The target is human fucose mutarotase, an enzyme that interconverts the two ring forms of the sugar fucose.

Target sequence: MPLNGIPFIISPDLLHTLSSAGHGDEIVLADAHFPTSSVCRGGCKEIRADGCHNIPDLLDAILKLYPLDPYVPHPATVMRVVPNDPLLMSGQDPPIWQRYIEIIKKYYASDDVGHLDRFDFYDQARKSFAVVATGEVAQYGNIIIKKGIVKLES

The binder is a 94-residue helical miniprotein.

Starting binder sequence: NLQAELSREAQSFLDFLAAKVAKAMQSDSPAARDKRGKARRQLLFMLRDYPEDLTPEMIEQIASLLRQIDAADGRDGSESRRAAEAAREYLRNQ

In the starting model, helix 1 of the binder laid Phe13 against the target's Tyr71, Val72 and Pro73, with Leu2 and Leu6 on Ile149 and Phe16 on Pro73. Glu9, also on helix 1, hydrogen-bonded to His23 and touched Tyr71, but sat close to the like-charged Asp69. On helix 2, Phe45 covered Tyr108 and Ala109, while Lys38 and Arg41 paired with the acidic Asp112 and Asp111. In the loop that follows, Tyr50 rested on Pro70, Tyr71 and Lys151, and Glu52 and Asp53 formed salt bridges with Lys151. Every structure here, and every gain, loss or tie, is a computed estimate; nothing was measured.

Each design below was built on the incumbent, the best design so far.

### K38R and D53V

The first design carried the substitutions K38R, on helix 2, and D53V, in the loop after it. Their predicted effect was strongly unfavorable for binding, so the starting design remained the incumbent. Lys38 had lain against the target's Asp111 and bridged to Asp112; Asp53 had hydrogen-bonded to Tyr71 and bridged to Lys151. The model gave no dependable placement for either new side chain, so their contacts can't be read. Arg keeps the positive charge of Lys, whereas Val sets a nonpolar side chain where a charged one had faced Lys151. That may have been the costlier change, but the pair was not separated.

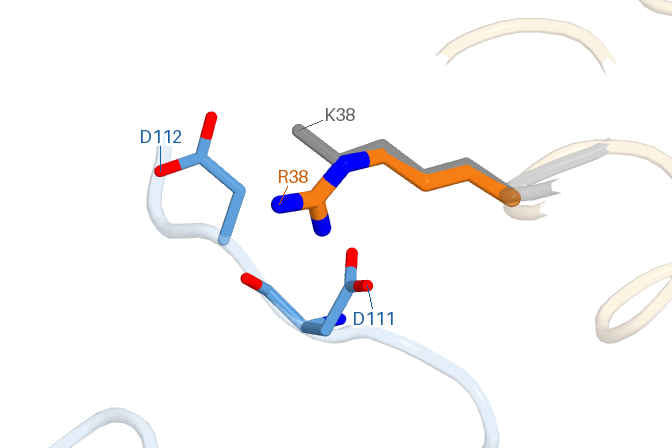
Close-up of K38R, laid onto the earlier design's pose, near the target's Asp111 and Asp112, with the old side chain in gray, the new one in orange and target residues in blue. Each close-up shows one of several predicted models, with close polar atoms joined by dashes; the discussion ignores those that don't recur across predictions.

### K38L, R41V and F45H

This design changed three helix 2 residues: K38L, R41V and F45H. Set against the incumbent, the predicted advantage went plainly to the incumbent, which stayed in place. Lys38 and Arg41 had supplied positive charge opposite Asp111 and Asp112. Leu38 kept only a faint contact with Ala109 and Asp111, and Val41 only a faint one with Ala109. His45 held no steady contact, where Phe45 had covered Tyr108 and Ala109. Losing both positive charges beside an acidic patch probably hurt, though the share due to His45 is unknown.

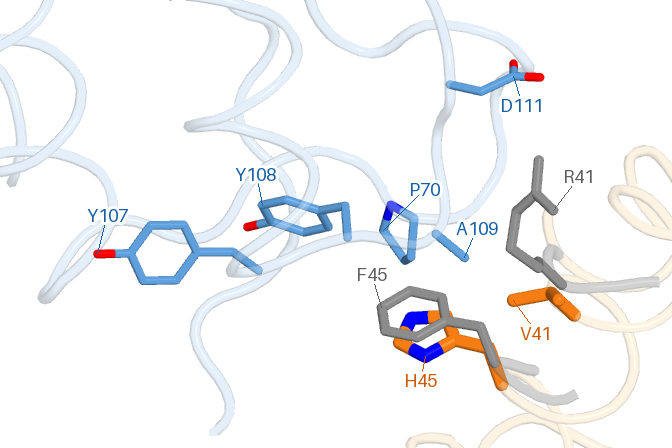
Close-up of F45H and R41V, with the target's Pro70, Tyr107, Tyr108, Ala109 and Asp111.

### Q42E and Y50W

Here Q42E, on helix 2, was combined with Y50W, in the loop. Predicted affinity decreased sharply relative to the incumbent, which was kept. Gln42 had made only light contact with the target's Pro73 and Ala109, while Tyr50 had lain across Pro70, Tyr71 and Lys151. Neither replacement could be placed reliably. Trp is aromatic like Tyr but larger, so it may not have fitted the same space; the part played by Glu42 can't be told apart.

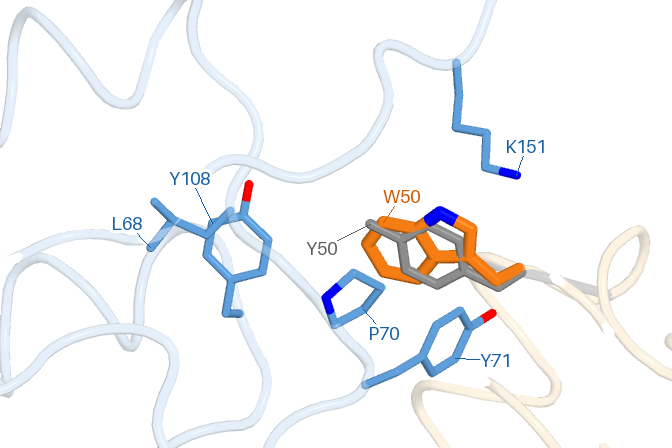
Close-up of Y50W, laid onto the earlier design's pose, near the target's Leu68, Pro70, Tyr71, Tyr108 and Lys151.

### E9Q, K38E and D53V

Three substitutions came together: E9Q on helix 1, K38E on helix 2 and D53V in the loop. Predicted affinity for the target was greatly reduced, and the incumbent stood. Glu9 had hydrogen-bonded to His23 and touched Tyr71, despite its like charge near Asp69. Lys38 had answered the acids at 111 and 112, and Asp53 had bridged to Lys151. None of the new side chains had a trustworthy position. The plainest suspect is Glu38, which puts a negative charge beside two negative target residues, but the other two changes may have contributed.

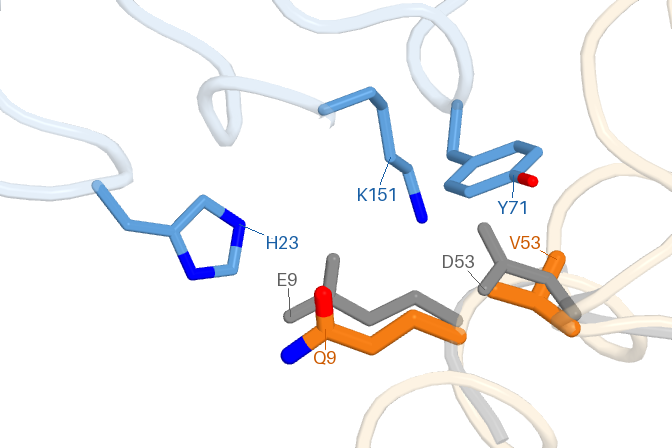
Close-up of E9Q and D53V, laid onto the earlier design's pose, near the target's His23, Tyr71 and Lys151.

### F45E and Y50F

This design paired F45E on helix 2 with Y50F in the loop. The two substitutions were predicted to leave the binder's grip on the target about unchanged, so the incumbent was not replaced. Phe45 had covered Tyr108 and Ala109; the side chain of Glu45 kept to Ala109 and hydrogen-bonded to its backbone. Phe50 still lay on Pro70 and Tyr71 but lost Lys151. Elsewhere, the binder's Lys38 gained a salt bridge with Asp111. These gains may have offset the lost contacts, which would explain a tie.

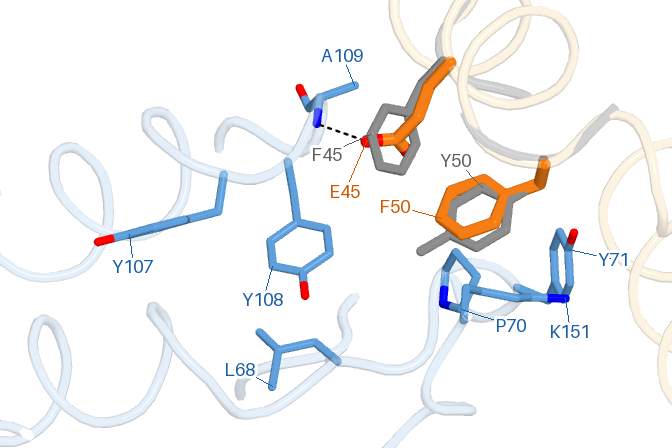
Close-up of Y50F and F45E, with the target's Leu68, Pro70, Tyr71, Tyr107, Tyr108, Ala109 and Lys151.

### F13Y and D53F

F13Y, on helix 1, was joined by D53F, in the loop. With both made, the binder was expected to grip the target far more loosely than the incumbent, which was retained. Phe13 had sat against Tyr71, Val72 and Pro73, and Asp53 had engaged Tyr71 and Lys151. The new side chains had no reliable placement. Tyr13 adds a polar hydroxyl to a largely nonpolar contact, while Phe53 swaps a small acid for a bulky nonpolar ring near a lysine; either could have done the damage.

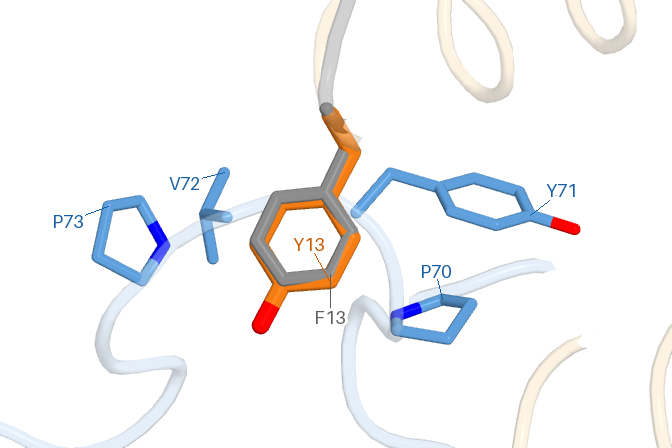
Close-up of F13Y, laid onto the earlier design's pose, near the target's Pro70, Tyr71, Val72 and Pro73.

### F13L and Y50R

The next design combined F13L on helix 1 with Y50R in the loop. The predicted effect was very unfavorable for binding, and the incumbent was unchanged. Both original residues were aromatic and both touched the target's Tyr71, Phe13 reaching on to Val72 and Pro73, Tyr50 to Pro70 and Lys151. The model could not settle where Leu13 or Arg50 would go. Two aromatic rings were lost at once, and Arg50 also brought positive charge near Lys151, so the loss can't be assigned to one position.

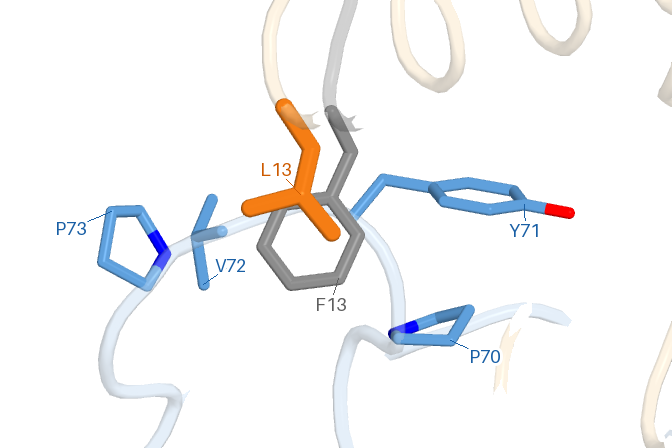
Close-up of F13L, near the target's Pro70, Tyr71, Val72 and Pro73.

### F45M, R48K and D53G

This design carried F45M and R48K on helix 2, and D53G in the loop. Against the incumbent, the predicted advantage went to the variant, which became the new incumbent. Met45 kept the contacts with Tyr108 and Ala109 and added Pro70. Lys48 brushed Leu152, where Arg48 had held nothing steadily. Gly53 gave up the salt bridge with Lys151, but its backbone hydrogen-bonded to Tyr71. Around them, Leu2 moved from Ile149 to His23, Lys38 bridged to Asp111, and Asp49 came to rest on Lys151. Flexible, nonpolar Met may simply have covered more of the surface, though the three changes were never tested apart.

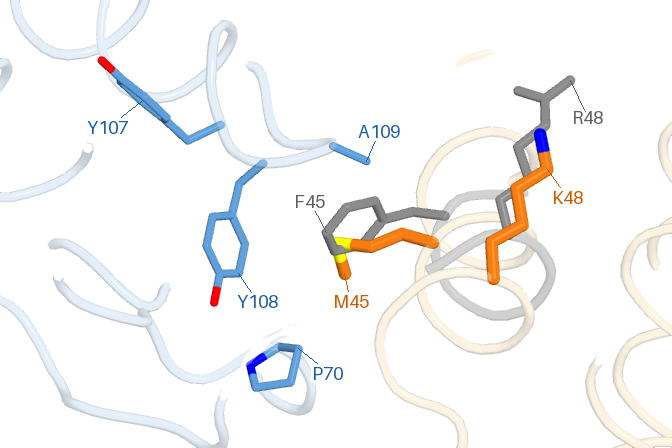
Close-up of F45M and R48K, with the target's Pro70, Tyr107, Tyr108 and Ala109.

### F13L, M45V and K48R

Working from the new incumbent, this design made F13L on helix 1 with M45V and K48R on helix 2. Predicted affinity fell steeply relative to the incumbent, which was kept. Phe13 now touched Pro70 as well as Tyr71, Val72 and Pro73, and Met45 covered Pro70, Tyr108 and Ala109; Lys48 had little to lose. No new side chain was placed with confidence. Leu13 and Val45 are both smaller than what they replaced, so lost nonpolar coverage is a reasonable inference.

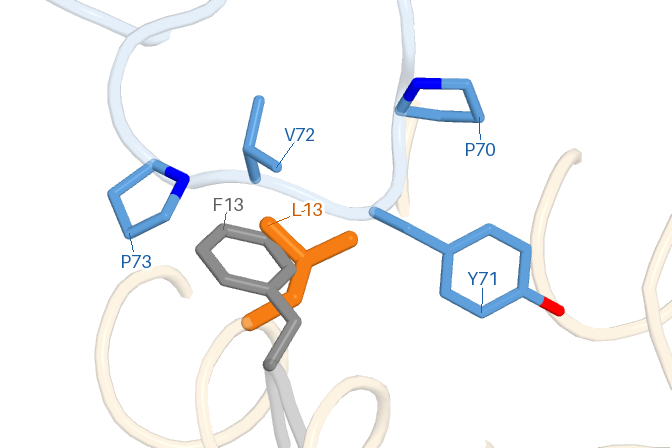
Close-up of F13L, near the target's Pro70, Tyr71, Val72 and Pro73.

### F16Y and E89R

F16Y, on helix 1, came with E89R, on helix 4. Predicted affinity for the target improved, and this design became the incumbent. Tyr16 stayed on Pro73 just as Phe16 had, and residue 89 held no steady target contact before or after. Asp49 even lost a salt bridge with Lys151. The contacts therefore don't explain the gain.

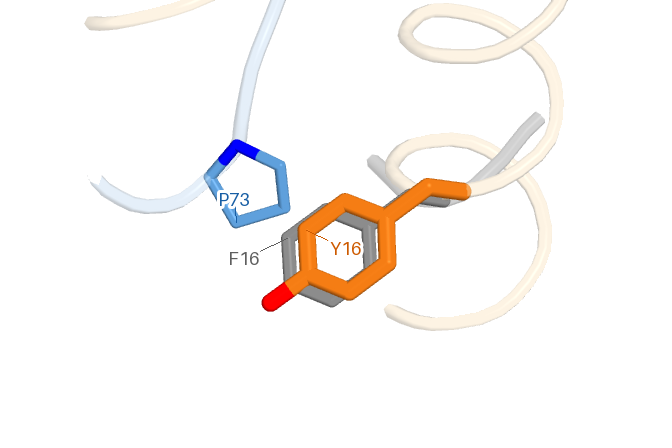
Close-up of F16Y, near the target's Pro73.

### L6I, E9M and Y90F

This design changed L6I and E9M on helix 1 and Y90F on helix 4. Together they were predicted to loosen the binder's grip on the target severely, so the incumbent held. Ile6 kept Ile149 but lost Tyr71. Glu9 had by now formed a salt bridge with Lys146; Met9 kept only Tyr71. Phe90 remained on Leu152, as Tyr90 had been. Gln42, Met45 and Tyr50 also lost contacts, with Ala109, Tyr108 and Tyr71 respectively. The missing charge pair at Lys146 is a likely contributor, not a proven one.

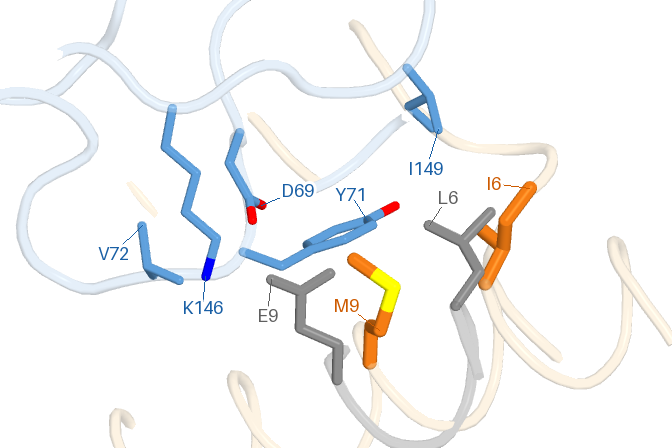
Close-up of E9M and L6I, with the target's Asp69, Tyr71, Val72, Lys146 and Ile149.

### E9Q and Y50F

E9Q on helix 1 was paired with Y50F in the loop. Once both were made, the binder was predicted to hold the target much more loosely than the incumbent did, and the incumbent stayed. Glu9 had bridged to Lys146 and touched Tyr71. Tyr50 had spanned Pro70, Tyr71, Tyr108, Ile149, Val150 and Lys151, with a backbone hydrogen bond to Tyr71. The new side chains could not be placed reliably. Gln9 is neutral and can't form the salt bridge, which may matter more than the hydroxyl lost at 50, but this pair doesn't settle it.

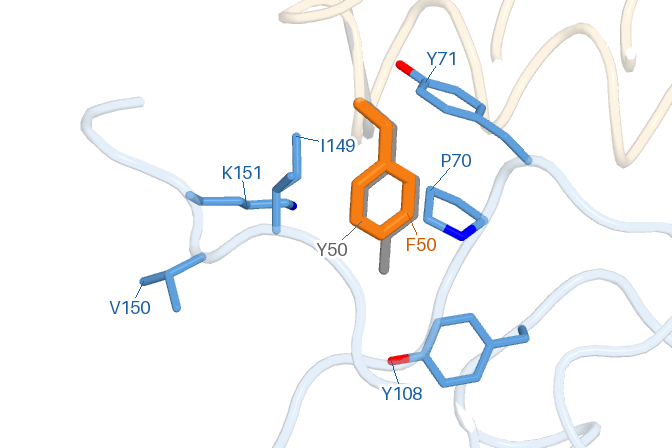
Close-up of Y50F, near the target's Pro70, Tyr71, Tyr108, Ile149, Val150 and Lys151.

### Q42R and I62M

Q42R, on helix 2, was made with I62M, on helix 3. The predicted effect was favorable for binding, and the design became the incumbent. Gln42 had only rested on Ala109. Arg42 kept that contact, and its side chain hydrogen-bonded to the backbone of Pro70, Val72 and Pro73. Residue 62 had no steady target contact either way, so Arg42's new hydrogen bonds are the likelier source of the gain.

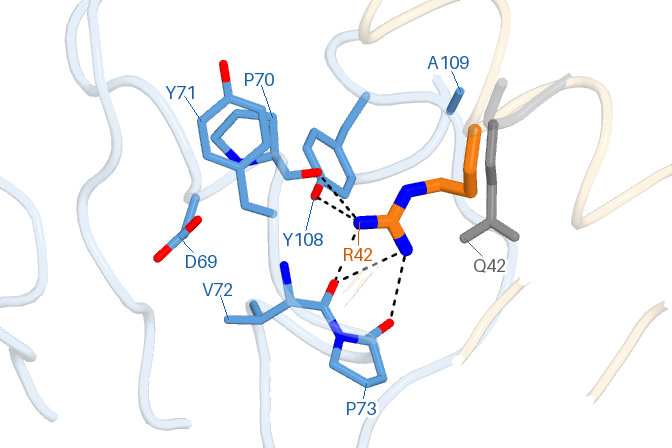
Close-up of Q42R, with the target's Asp69, Pro70, Tyr71, Val72, Pro73, Tyr108 and Ala109.

### S12D and A72E

This design put acids at two positions, S12D on helix 1 and A72E on helix 3. Against the incumbent, the prediction was a tie, and the incumbent was kept. Neither position touched the target steadily before or after, which fits the lack of change.

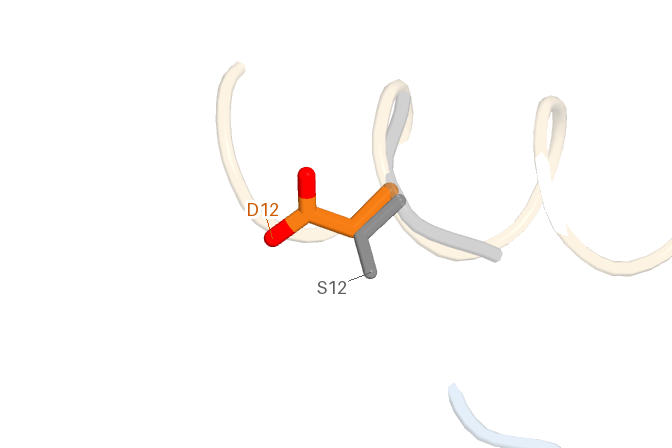
Close-up of S12D, with no target residue close enough to be drawn.

### S12D, Q61R and A72E

The same two acids returned with Q61R, also on helix 3. Predicted affinity matched the incumbent's, which again stayed in place. Residue 61, like the other two, made no steady target contact as Gln or as Arg, so the interface had little reason to respond.

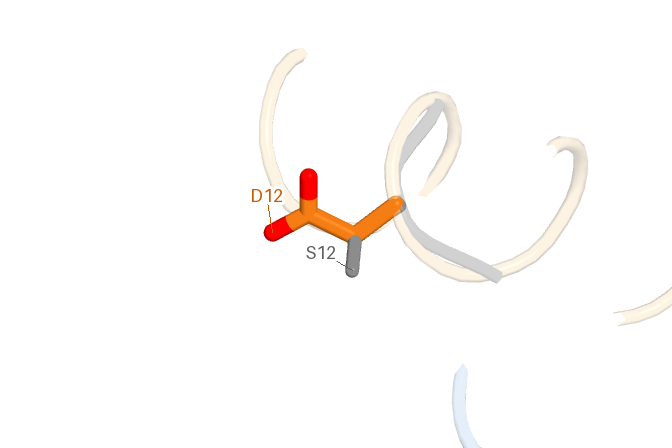
Close-up of S12D, with no target residue close enough to be drawn.

### The final design

The best design overall was the one that introduced Q42R and I62M, on top of F45M, R48K, D53G, F16Y and E89R. It was predicted to bind far better than the starting design.

Final binder sequence: NLQAELSREAQSFLDYLAAKVAKAMQSDSPAARDKRGKARRRLLMMLKDYPEGLTPEMIEQMASLLRQIDAADGRDGSESRRAAEAARRYLRNQ

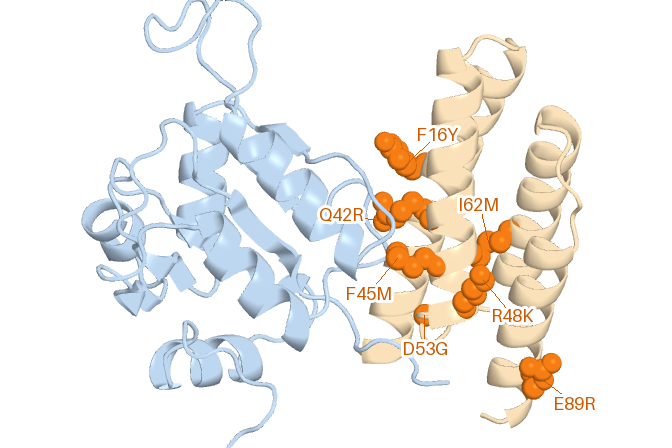
The whole final complex, with the target in pale blue, the binder in pale orange and the side chains that differ from the start as orange spheres.

### What this target wants from a binder

The predictions favor a nonpolar and aromatic core around the target's Tyr71, edged with well-placed charge. Position 13 appears to want Phe: designs with Tyr or Leu there all fell badly, though always alongside other changes. Position 50 seems to want an aromatic of Tyr's size. Phe tied once and failed once in different company, while designs with Trp or Arg failed. At 45, facing Tyr108 and Ala109, Met appeared in the better design, Glu tied, and His and Val were in losing sets.

Charge should match its surroundings. Positive residues at 38 and 41 suit Asp111, and Arg at 42 can reach the backbone of Pro70, Val72 and Pro73. Glu9 looks worth keeping for Lys146 despite Asp69 nearby, since every design that replaced it lost heavily, again never on its own. At 53, Gly was tolerated within an improved design, while those with Val or Phe did poorly, so bulky nonpolar side chains are best avoided there. Changes far from the interface, such as those at 12, 61 and 72, are predicted to matter little.